The surface this nanobody covers lies near the N-terminus of its target, a helix-turn-helix type 11 domain-containing protein. It consists of two short helical stretches and the loop between them, and it offers hydrophobic side chains, an aspartate and exposed backbone.

Here is the target: MNIVDYIPVGYQNAVTRKQLCILTGLSDRKVRDLIADARRETPIINQQDSKGYYIPDTGSIIDMCALRRYVKQEEHRLKSIGWSLKAARRAAGDE

And here is the starting nanobody: QVQLQESGGGLVQPGGSLRLSCAASGTDISINVMGWYRQAPGKERELVASISKDGSTKYAESVEGRFTISRDNVKNTLYLQMNSLKPEDTAMYYCRDIKSGSWGQGTQVTVSS

This is the structural model for those sequences.
Amino acid sequence: MNIVDYIPVGYQNAVTRKQLCILTGLSDRKVRDLIADARRETPIINQQDSKGYYIPDTGSIIDMCALRRYVKQEEHRLKSIGWSLKAARRAAGDE
Amino acid sequence: QVQLQESGGGLVQPGGSLRLSCAASGTDISINVMGWYRQAPGKERELVASISKDGSTKYAESVEGRFTISRDNVKNTLYLQMNSLKPEDTAMYYCRDIKSGSWGQGTQVTVSS
């Protein structure tokens, strides 16, 4: 099972997690796990607007703007994790 | 460019059968997830059946046991065999290429005595 085969290209075509469960016959938990794993190799965006998941269309200016925003959001999360990890490592003596 | 053309709809009596066809071009249906959807008047478009890349099929509960999705990879054509039709099955039926998000124009199925 490759969940990427069920995720359309383009924001206008986005599919919800509920629709993915119906299409695949898999549980919500399994679909979430497969998406998380697939994100290691493929950008899968959810704009949190109830439209669901899509792969950005590289020929779409709108999709590429959304992809750039997604990257910046993930970079901010990485930075925040790094700050917390630095403090935890210092407390544990892993400097 | 993906193009999908549905056919085979019509008027049928309750308990009757129809076979819908979806001729595809610009995509290879043998390696894509394909689906049949339907939209009754005043209702949202809903998934009826899907066929995965490996040939595994899934059905909506309301049609399971009565409808069969299949494909002919040589003709690049998707099918929906509909048996034991009920008035509740009356809808416009659409095929969809999931990856591209492309839809056909639809074919009307009407089940009425």
């Amino acid at each position: 099972m490759n969940i990427v085969d069920y995720i359309p290209v383009g924001y206008q075509n986005a599919v919800t997690r509920k629709q993915l469960c119906i299409l695949t016959g898999l549980s919500d938990r399994k679909v979430r796990d497969l998406i998380a794993d697939a994100r290691r190799e493929t950008p899968i965006i959810n704009q949190q607007d109830s439209k669901g998941y899509y792969i950005p269309d590289t020929g779409s200016i709108i999709d590429m703007c959304a992809l750039r925003r997604y990257v910046k959001q993930e970079e901010h999360r990485l930075k925040s994790i790094g700050w917390s990890l630095k403090a935890a490592r210092r407390a544990a003596g892993d400097e | 460019q993906v193009q999908l053309q549905e056919s085979g709809g019509g008027l049928v009596q309750p308990g009757g059968s129809l076979r819908l066809s979806c001729a595809a071009s610009g995509t290879d249906i043998s390696i894509n997830v394909m689906g049949w959807y339907r939209q009754a008047p005043g209702k949202e478009r809903e998934l009826v059946a899907s066929i995965s890349k490996d040939g595994s099929t899934k059905y909506a509960e309301s049609v399971e046991g009565r409808f069969t999705i299949s494909r002919d990879n040589v003709k690049n054509t998707l099918y929906l065999q509909m048996n034991s039709l009920k008035p509740e099955d009356t809808a416009m039926y659409y095929c969809r290429d999931i990856k591209s998000g492309s839809w056909g124009q639809g074919t009307q199925v009407t089940v009425s005595s």

Numbering is sequential along each chain, with no antibody scheme. All structures are computed, and so is every verdict on whether binding gains, loses or holds steady.

At the outset, the binder's Val33 and Lys53 meet the target's Asp5, and Val33 also touches Tyr6. The binder's Leu47, Ser50 and Ile98 gather around the target's Leu23, while Lys58 rests on its Thr24 and Gly25. Lys99 and Ser100, in CDR3, hydrogen-bond along the target's loop. We compare each mutant with the best design so far, the reference. Changes are always in the binder.

We begin with R96H, in CDR3, and predicted affinity rises. Arg96 only grazes the target's Asn13 and Val15, and histidine makes no lasting contact. Perhaps a long, charged side chain with so little to hold is a burden. His96 enters the reference.

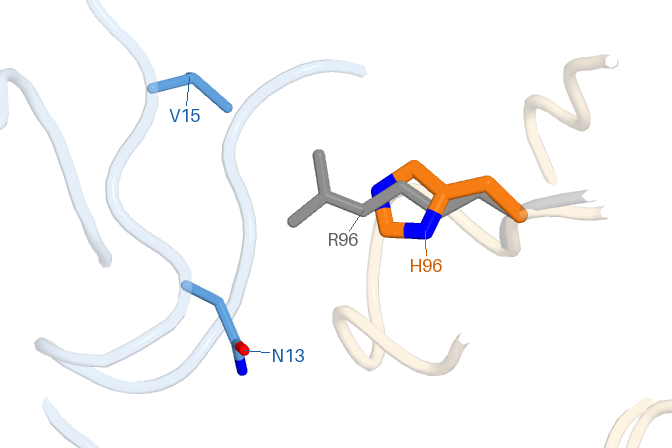
R96H near the target's Asn13 and Val15, with the old side chain gray, the new one orange and target residues blue. Only one of the repeated predictions is pictured each time, with dashes for its possible hydrogen bonds; the text goes by what most predictions agree on, which may be fewer bonds.

Pairing I31A with H96R is predicted to be harmful. Position 31, in CDR1, stays off the target with either residue. Arg96 hydrogen-bonds to the backbone of the target's Asn13, and the binder's Lys53 gains packing on Asp5, so the contacts do not explain the loss. We keep the reference.

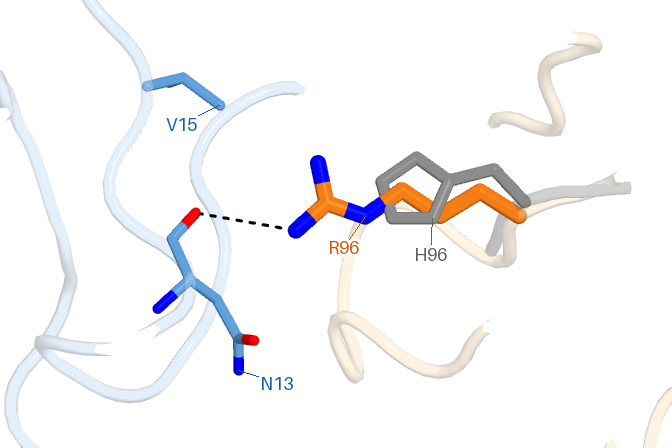
H96R beside the target's Asn13 and Val15.

With N32H and S100T, the model finds binding more likely. Neither residue at CDR1 position 32 holds the target. Thr100 keeps serine's backbone hydrogen bond to the target's Asn13, while Lys99 stops packing on Asp5. No new contact accounts for the gain, and we cannot divide the credit. Both changes carry forward.

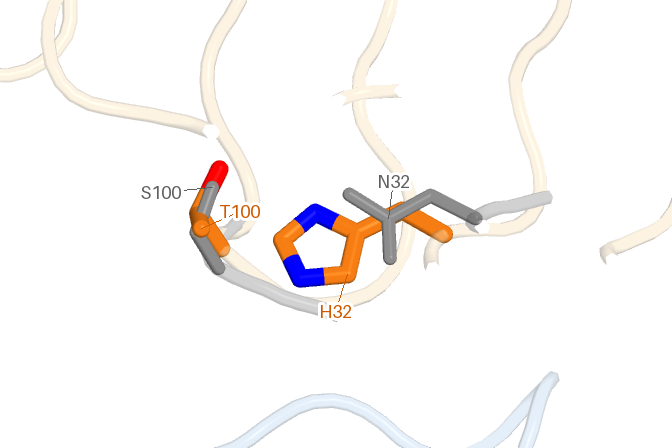
S100T and N32H, with no target residue near enough to draw.

Next come S56E, I98F and K99R, and predicted affinity falls sharply. The model cannot place this mutant reliably, so we have only the old contacts. Ser56, in CDR2, has none that persist. Ile98 sits against the target's Tyr6 and Leu23, and Lys99 hydrogen-bonds to the backbone of Val4, Ile7 and Val9. Phenylalanine may crowd its site, but it is not tested alone.

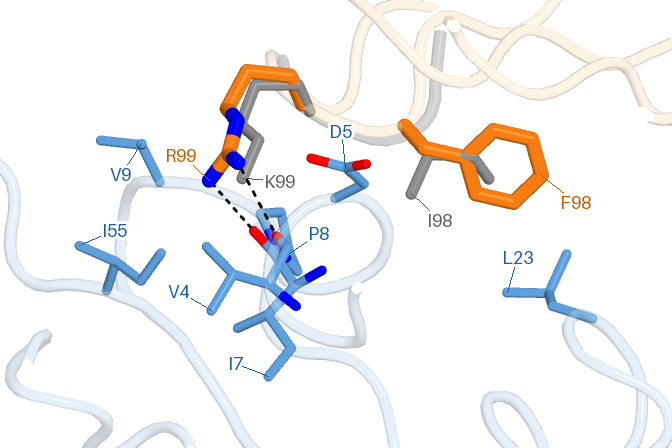
K99R and I98F, with target residues including Val4, Asp5, Ile7 and Leu23.

The combination S50A, I98V and K99I is predicted to be very harmful, again leaving the binding mode uncertain. Ser50, in CDR2, merely brushes the target's Leu23. Valine shortens the hydrophobic side chain at 98, and isoleucine lacks the amine that lysine offers to backbone carbonyls. Either loss could matter.

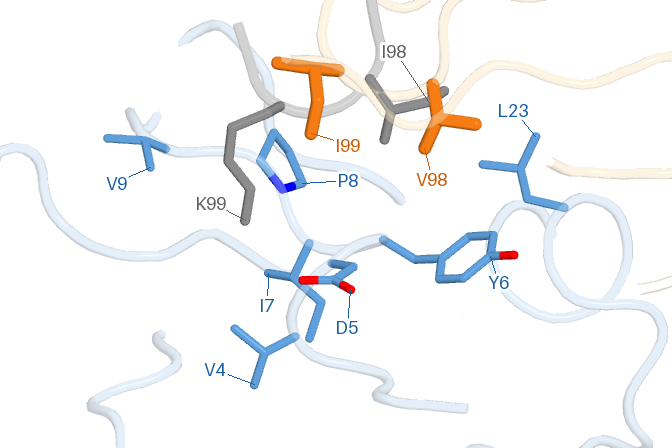
K99I and I98V, with the target's Val4 through Val9 and Leu23.

K53H, K99L and T100N make binding far less likely, by the model, which settles on no clear arrangement. In the reference, Lys53 in CDR2 forms a salt bridge with the target's Asp5, and Thr100 bonds to Asn13 through backbone. Removing both lysines plausibly weakens the hold on the region around Asp5.

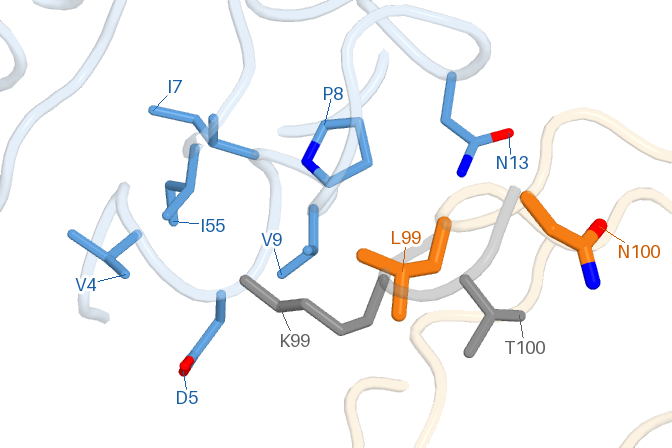
K99L and T100N, with target residues including Asp5, Val9 and Asn13.

For V33Y, S50L and K99W, predicted affinity drops steeply, with no trustworthy placement. Val33, in CDR1, normally lies against the target's Asp5 and Tyr6, Ser50 beside Leu23, and Lys99 along the loop. All three replacements are bulkier, so crowding is a reasonable guess. None of these triple mutants displaces the reference.

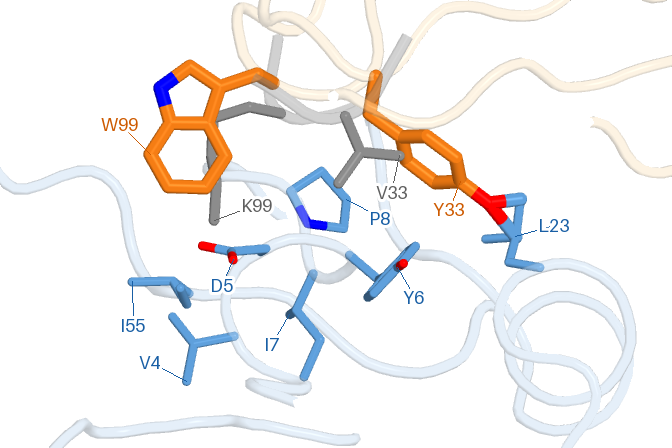
K99W and V33Y, with target residues including Asp5, Tyr6 and Leu23.

Now take H96R alone, which is predicted to be harmful. Where histidine stands clear, arginine skims the target's Asn13 and Val15. The binder's Ser50 gains a bond to the Leu23 backbone and Lys99 packs on Asp5, yet in this background the model prefers histidine, and it stays.

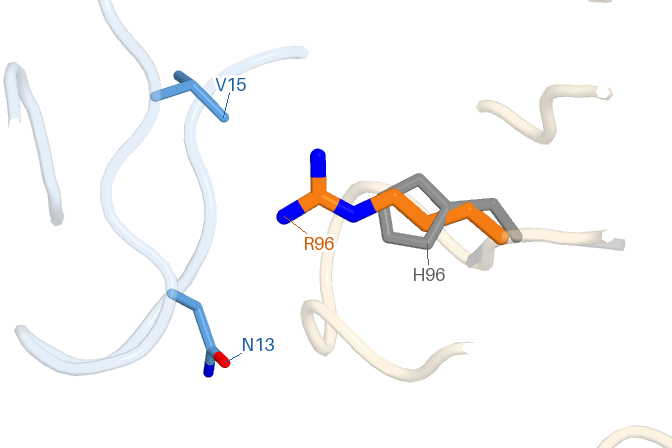
H96R with the target's Asn13 and Val15.

K58N, in CDR2, is predicted to be harmless, with affinity about unchanged. Lysine's packing on the target's Thr24 gives way to an asparagine hydrogen bond with the Ile22 backbone, and Ser50 bonds to the Leu23 backbone. It looks like an even trade, and the reference keeps lysine.

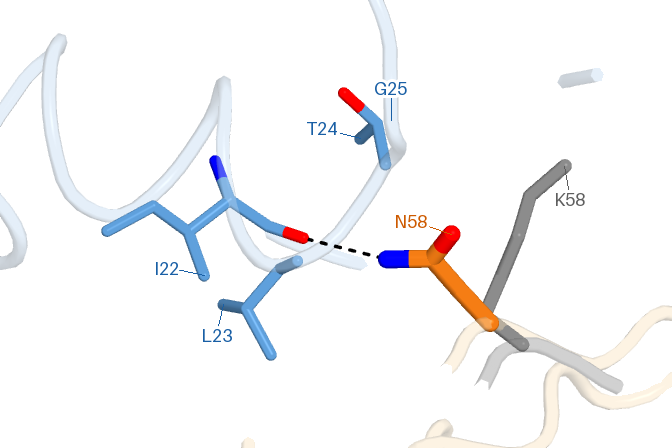
K58N beside the target's Ile22, Leu23, Thr24 and Gly25.

When we combine S50T, I98A and G101R, predicted affinity plunges and the model finds no dependable fit. Ser50 and the CDR3 residue Gly101 touch the target only lightly, at Leu23 and Asn13. Alanine removes most of the side chain that covers Tyr6 and Leu23, while arginine adds bulk where there was none. We cannot separate these effects, and the mutant is dropped.

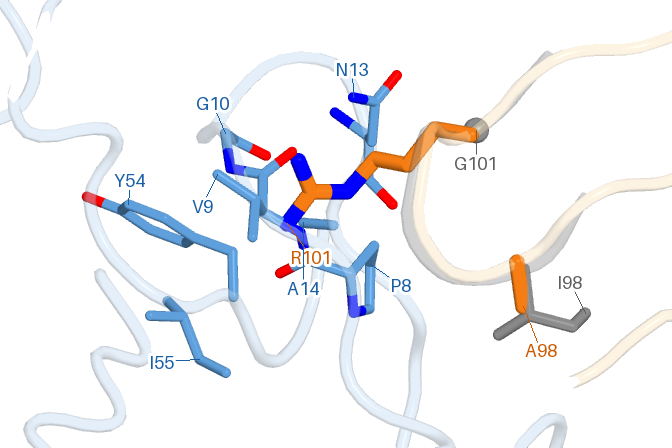
I98A and G101R, overlaid on the reference's pose, with target residues including Val9, Gly10 and Asn13.

D28P, I31A and K58N together are predicted to be helpful. The two CDR1 positions make no stable target contact before or after. Asn58 trades lysine's Thr24 packing for hydrogen bonds to the backbone of the target's Leu23 and Thr24, and it packs on Leu23. Ser50 also bonds to that leucine's backbone. Since K58N alone was neutral, the CDR1 changes may contribute indirectly, perhaps through loop shape. All three join the reference.

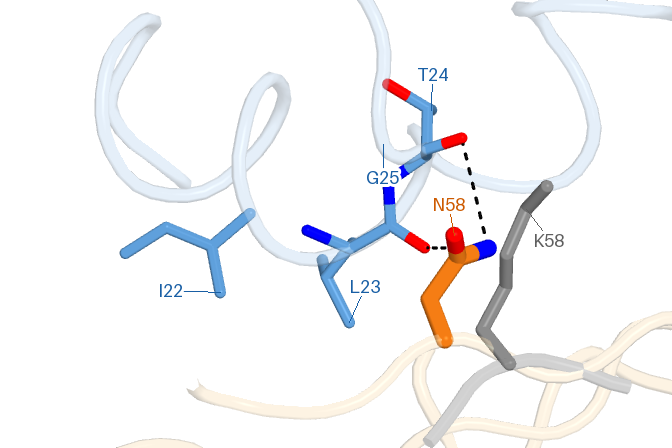
K58N with the target's Ile22 through Gly25.

On this background we try H96R, and predicted affinity rises. Histidine has no steady partner, whereas arginine hydrogen-bonds to the backbone of the target's Asn13. The framework engages too: Tyr37 bonds to and packs on the target's Gln19, and Leu47 also reaches it, although Asn58 loses its Thr24 bond. The Asn13 bond appeared earlier without a gain, so the Gln19 contacts may be the difference. We adopt Arg96, and learn that a change's value depends on its background.

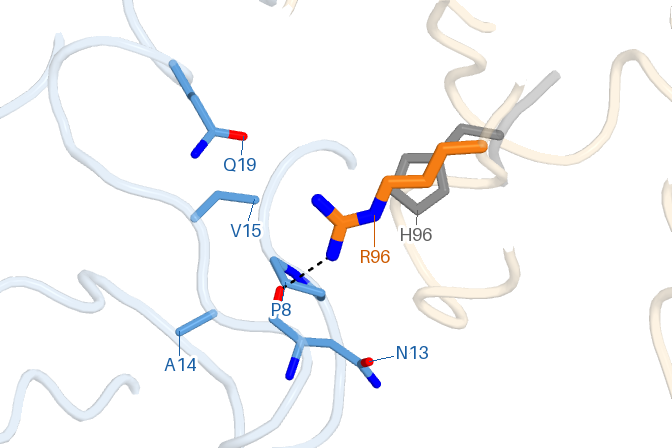
H96R with target residues including Asn13, Val15 and Gln19.

K53N with K99V is less likely to bind, by the model. Asn53 hardly reaches the target's Asp5, and the salt bridge is gone. Val99 still packs on Asp5 and keeps the main-chain bond to Val9, but loses those to Val4 and Ile7. That fits the chemistry: a main-chain bond can survive substitution, while side-chain bonds need a donor. Both lysines stay.

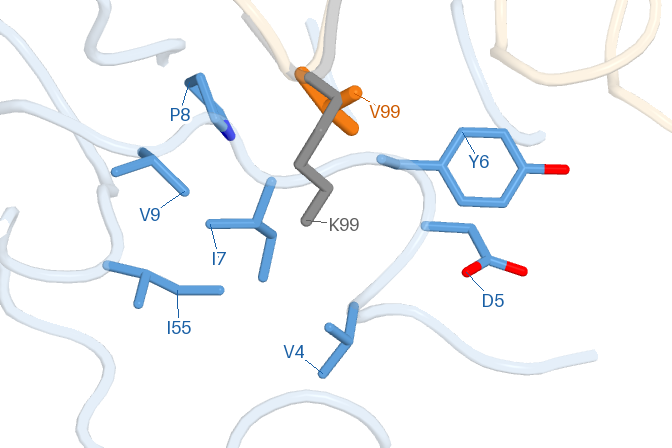
K99V with target residues including Val4, Asp5, Ile7 and Val9.

R96K is predicted to be harmful. Lysine keeps the charge but only grazes the target's Asn13. The Gln19 contacts of Tyr37 and Leu47 vanish, though Asn58 regains its Thr24 bond. Arginine's longer reach and broad guanidinium group seem to matter here, so we retain it.

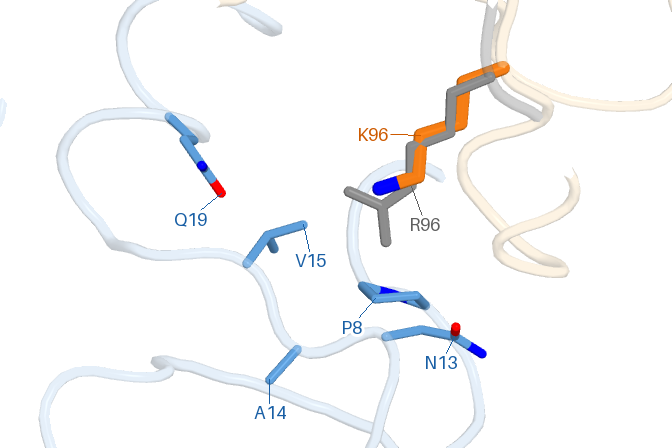
R96K with target residues including Asn13, Val15 and Gln19.

With N58V, R96H and T100Q, predicted affinity falls. Valine rests on the target's Thr24, giving up asparagine's Leu23 backbone bond and Gly25 packing. His96 lets go of Asn13, and the Gln19 contacts disappear again. Gln100 preserves the backbone bond to Asn13, which points tentatively to the other two changes. The reference stands.

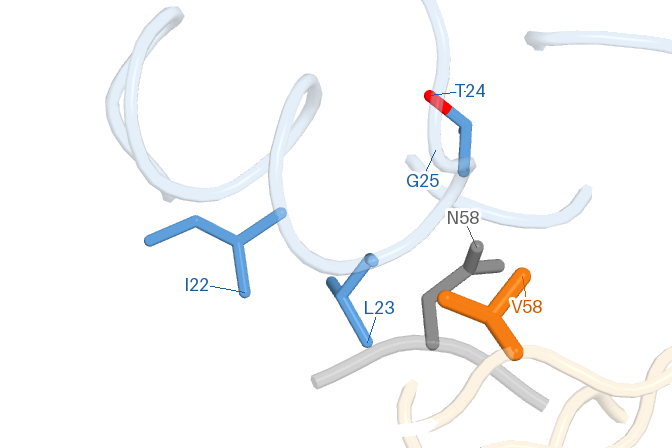
N58V beside the target's Ile22 through Gly25.

V33I, S52P and G101A leave the nanobody much less likely to bind, by the model. Ile33 keeps valine's contacts with the target's Asp5 and Tyr6, and Ala101, like glycine, just brushes Asn13. In CDR2, Pro52 still packs on Tyr6 but cannot make serine's hydrogen bond to it. Lys53 loses Asp5 entirely, and Ser50 shifts its bond from Leu23 to Ile22. Proline may be distorting CDR2, though it is not isolated. We discard this mutant.

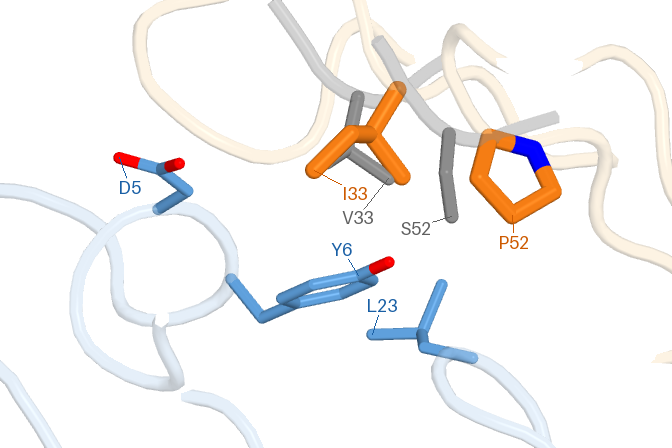
V33I and S52P with the target's Asp5, Tyr6 and Leu23.

K99R alone is predicted to be harmless, leaving affinity much the same. Arginine preserves lysine's bonds to the backbone of the target's Val4, Ile7 and Val9. It packs on Val4 and forms a salt bridge where lysine packed on Asp5, without a clear benefit. This suggests that S56E or I98F drove the earlier loss, although the background differs. Lys99 stays.

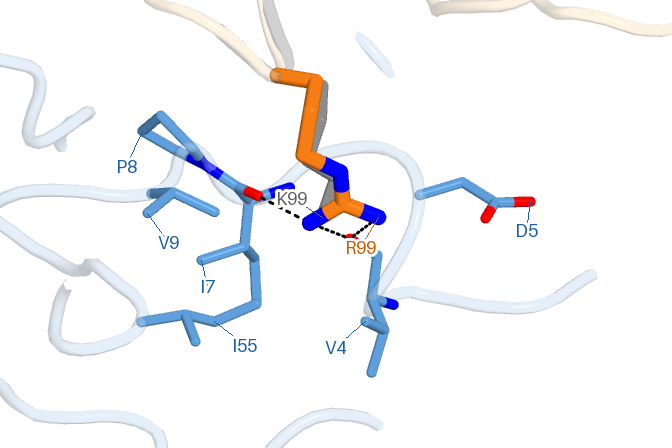
K99R with target residues including Val4, Asp5, Ile7 and Val9.

The best design overall carries D28P, I31A, N32H, K58N and S100T, with Arg96 restored. The model places it confidently and predicts far better binding than for the starting nanobody.

Its sequence is: QVQLQESGGGLVQPGGSLRLSCAASGTPISAHVMGWYRQAPGKERELVASISKDGSTNYAESVEGRFTISRDNVKNTLYLQMNSLKPEDTAMYYCRDIKTGSWGQGTQVTVSS

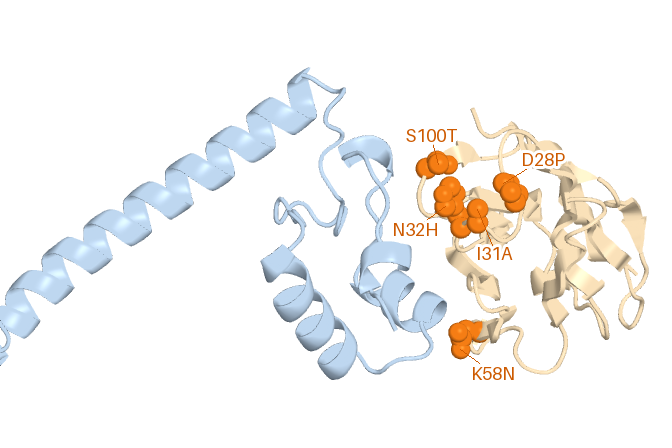
The final complex, with the target pale blue, the binder pale orange and side chains that differ from the start as orange spheres.

So what does this target want? The predictions favor positive hydrogen-bond donors around its Asp5: lysine at binder position 53 for the salt bridge, and lysine or arginine at 99 for the nearby backbone. They favor moderate hydrophobic side chains, Val33, Leu47 and Ile98, over the target's Tyr6 and Leu23. They also favor small polar residues in CDR2, with Ser52 bonding to Tyr6, and Ser50 and Asn58 to the Leu23 backbone.

Position 100 holds the target's Asn13 through backbone and accepts several polar side chains. At 96, arginine is favored only in the later background, where it bonds to Asn13 while Tyr37 and Leu47 engage Gln19.

The designs the model disfavors put hydrophobic residues at 99, remove the charge at 53, alter Ile98 or Ser50, or put proline at 52. Each of those warnings comes from combined changes, so treat them as risks to avoid, and reassess any change once the rest of the binder has changed.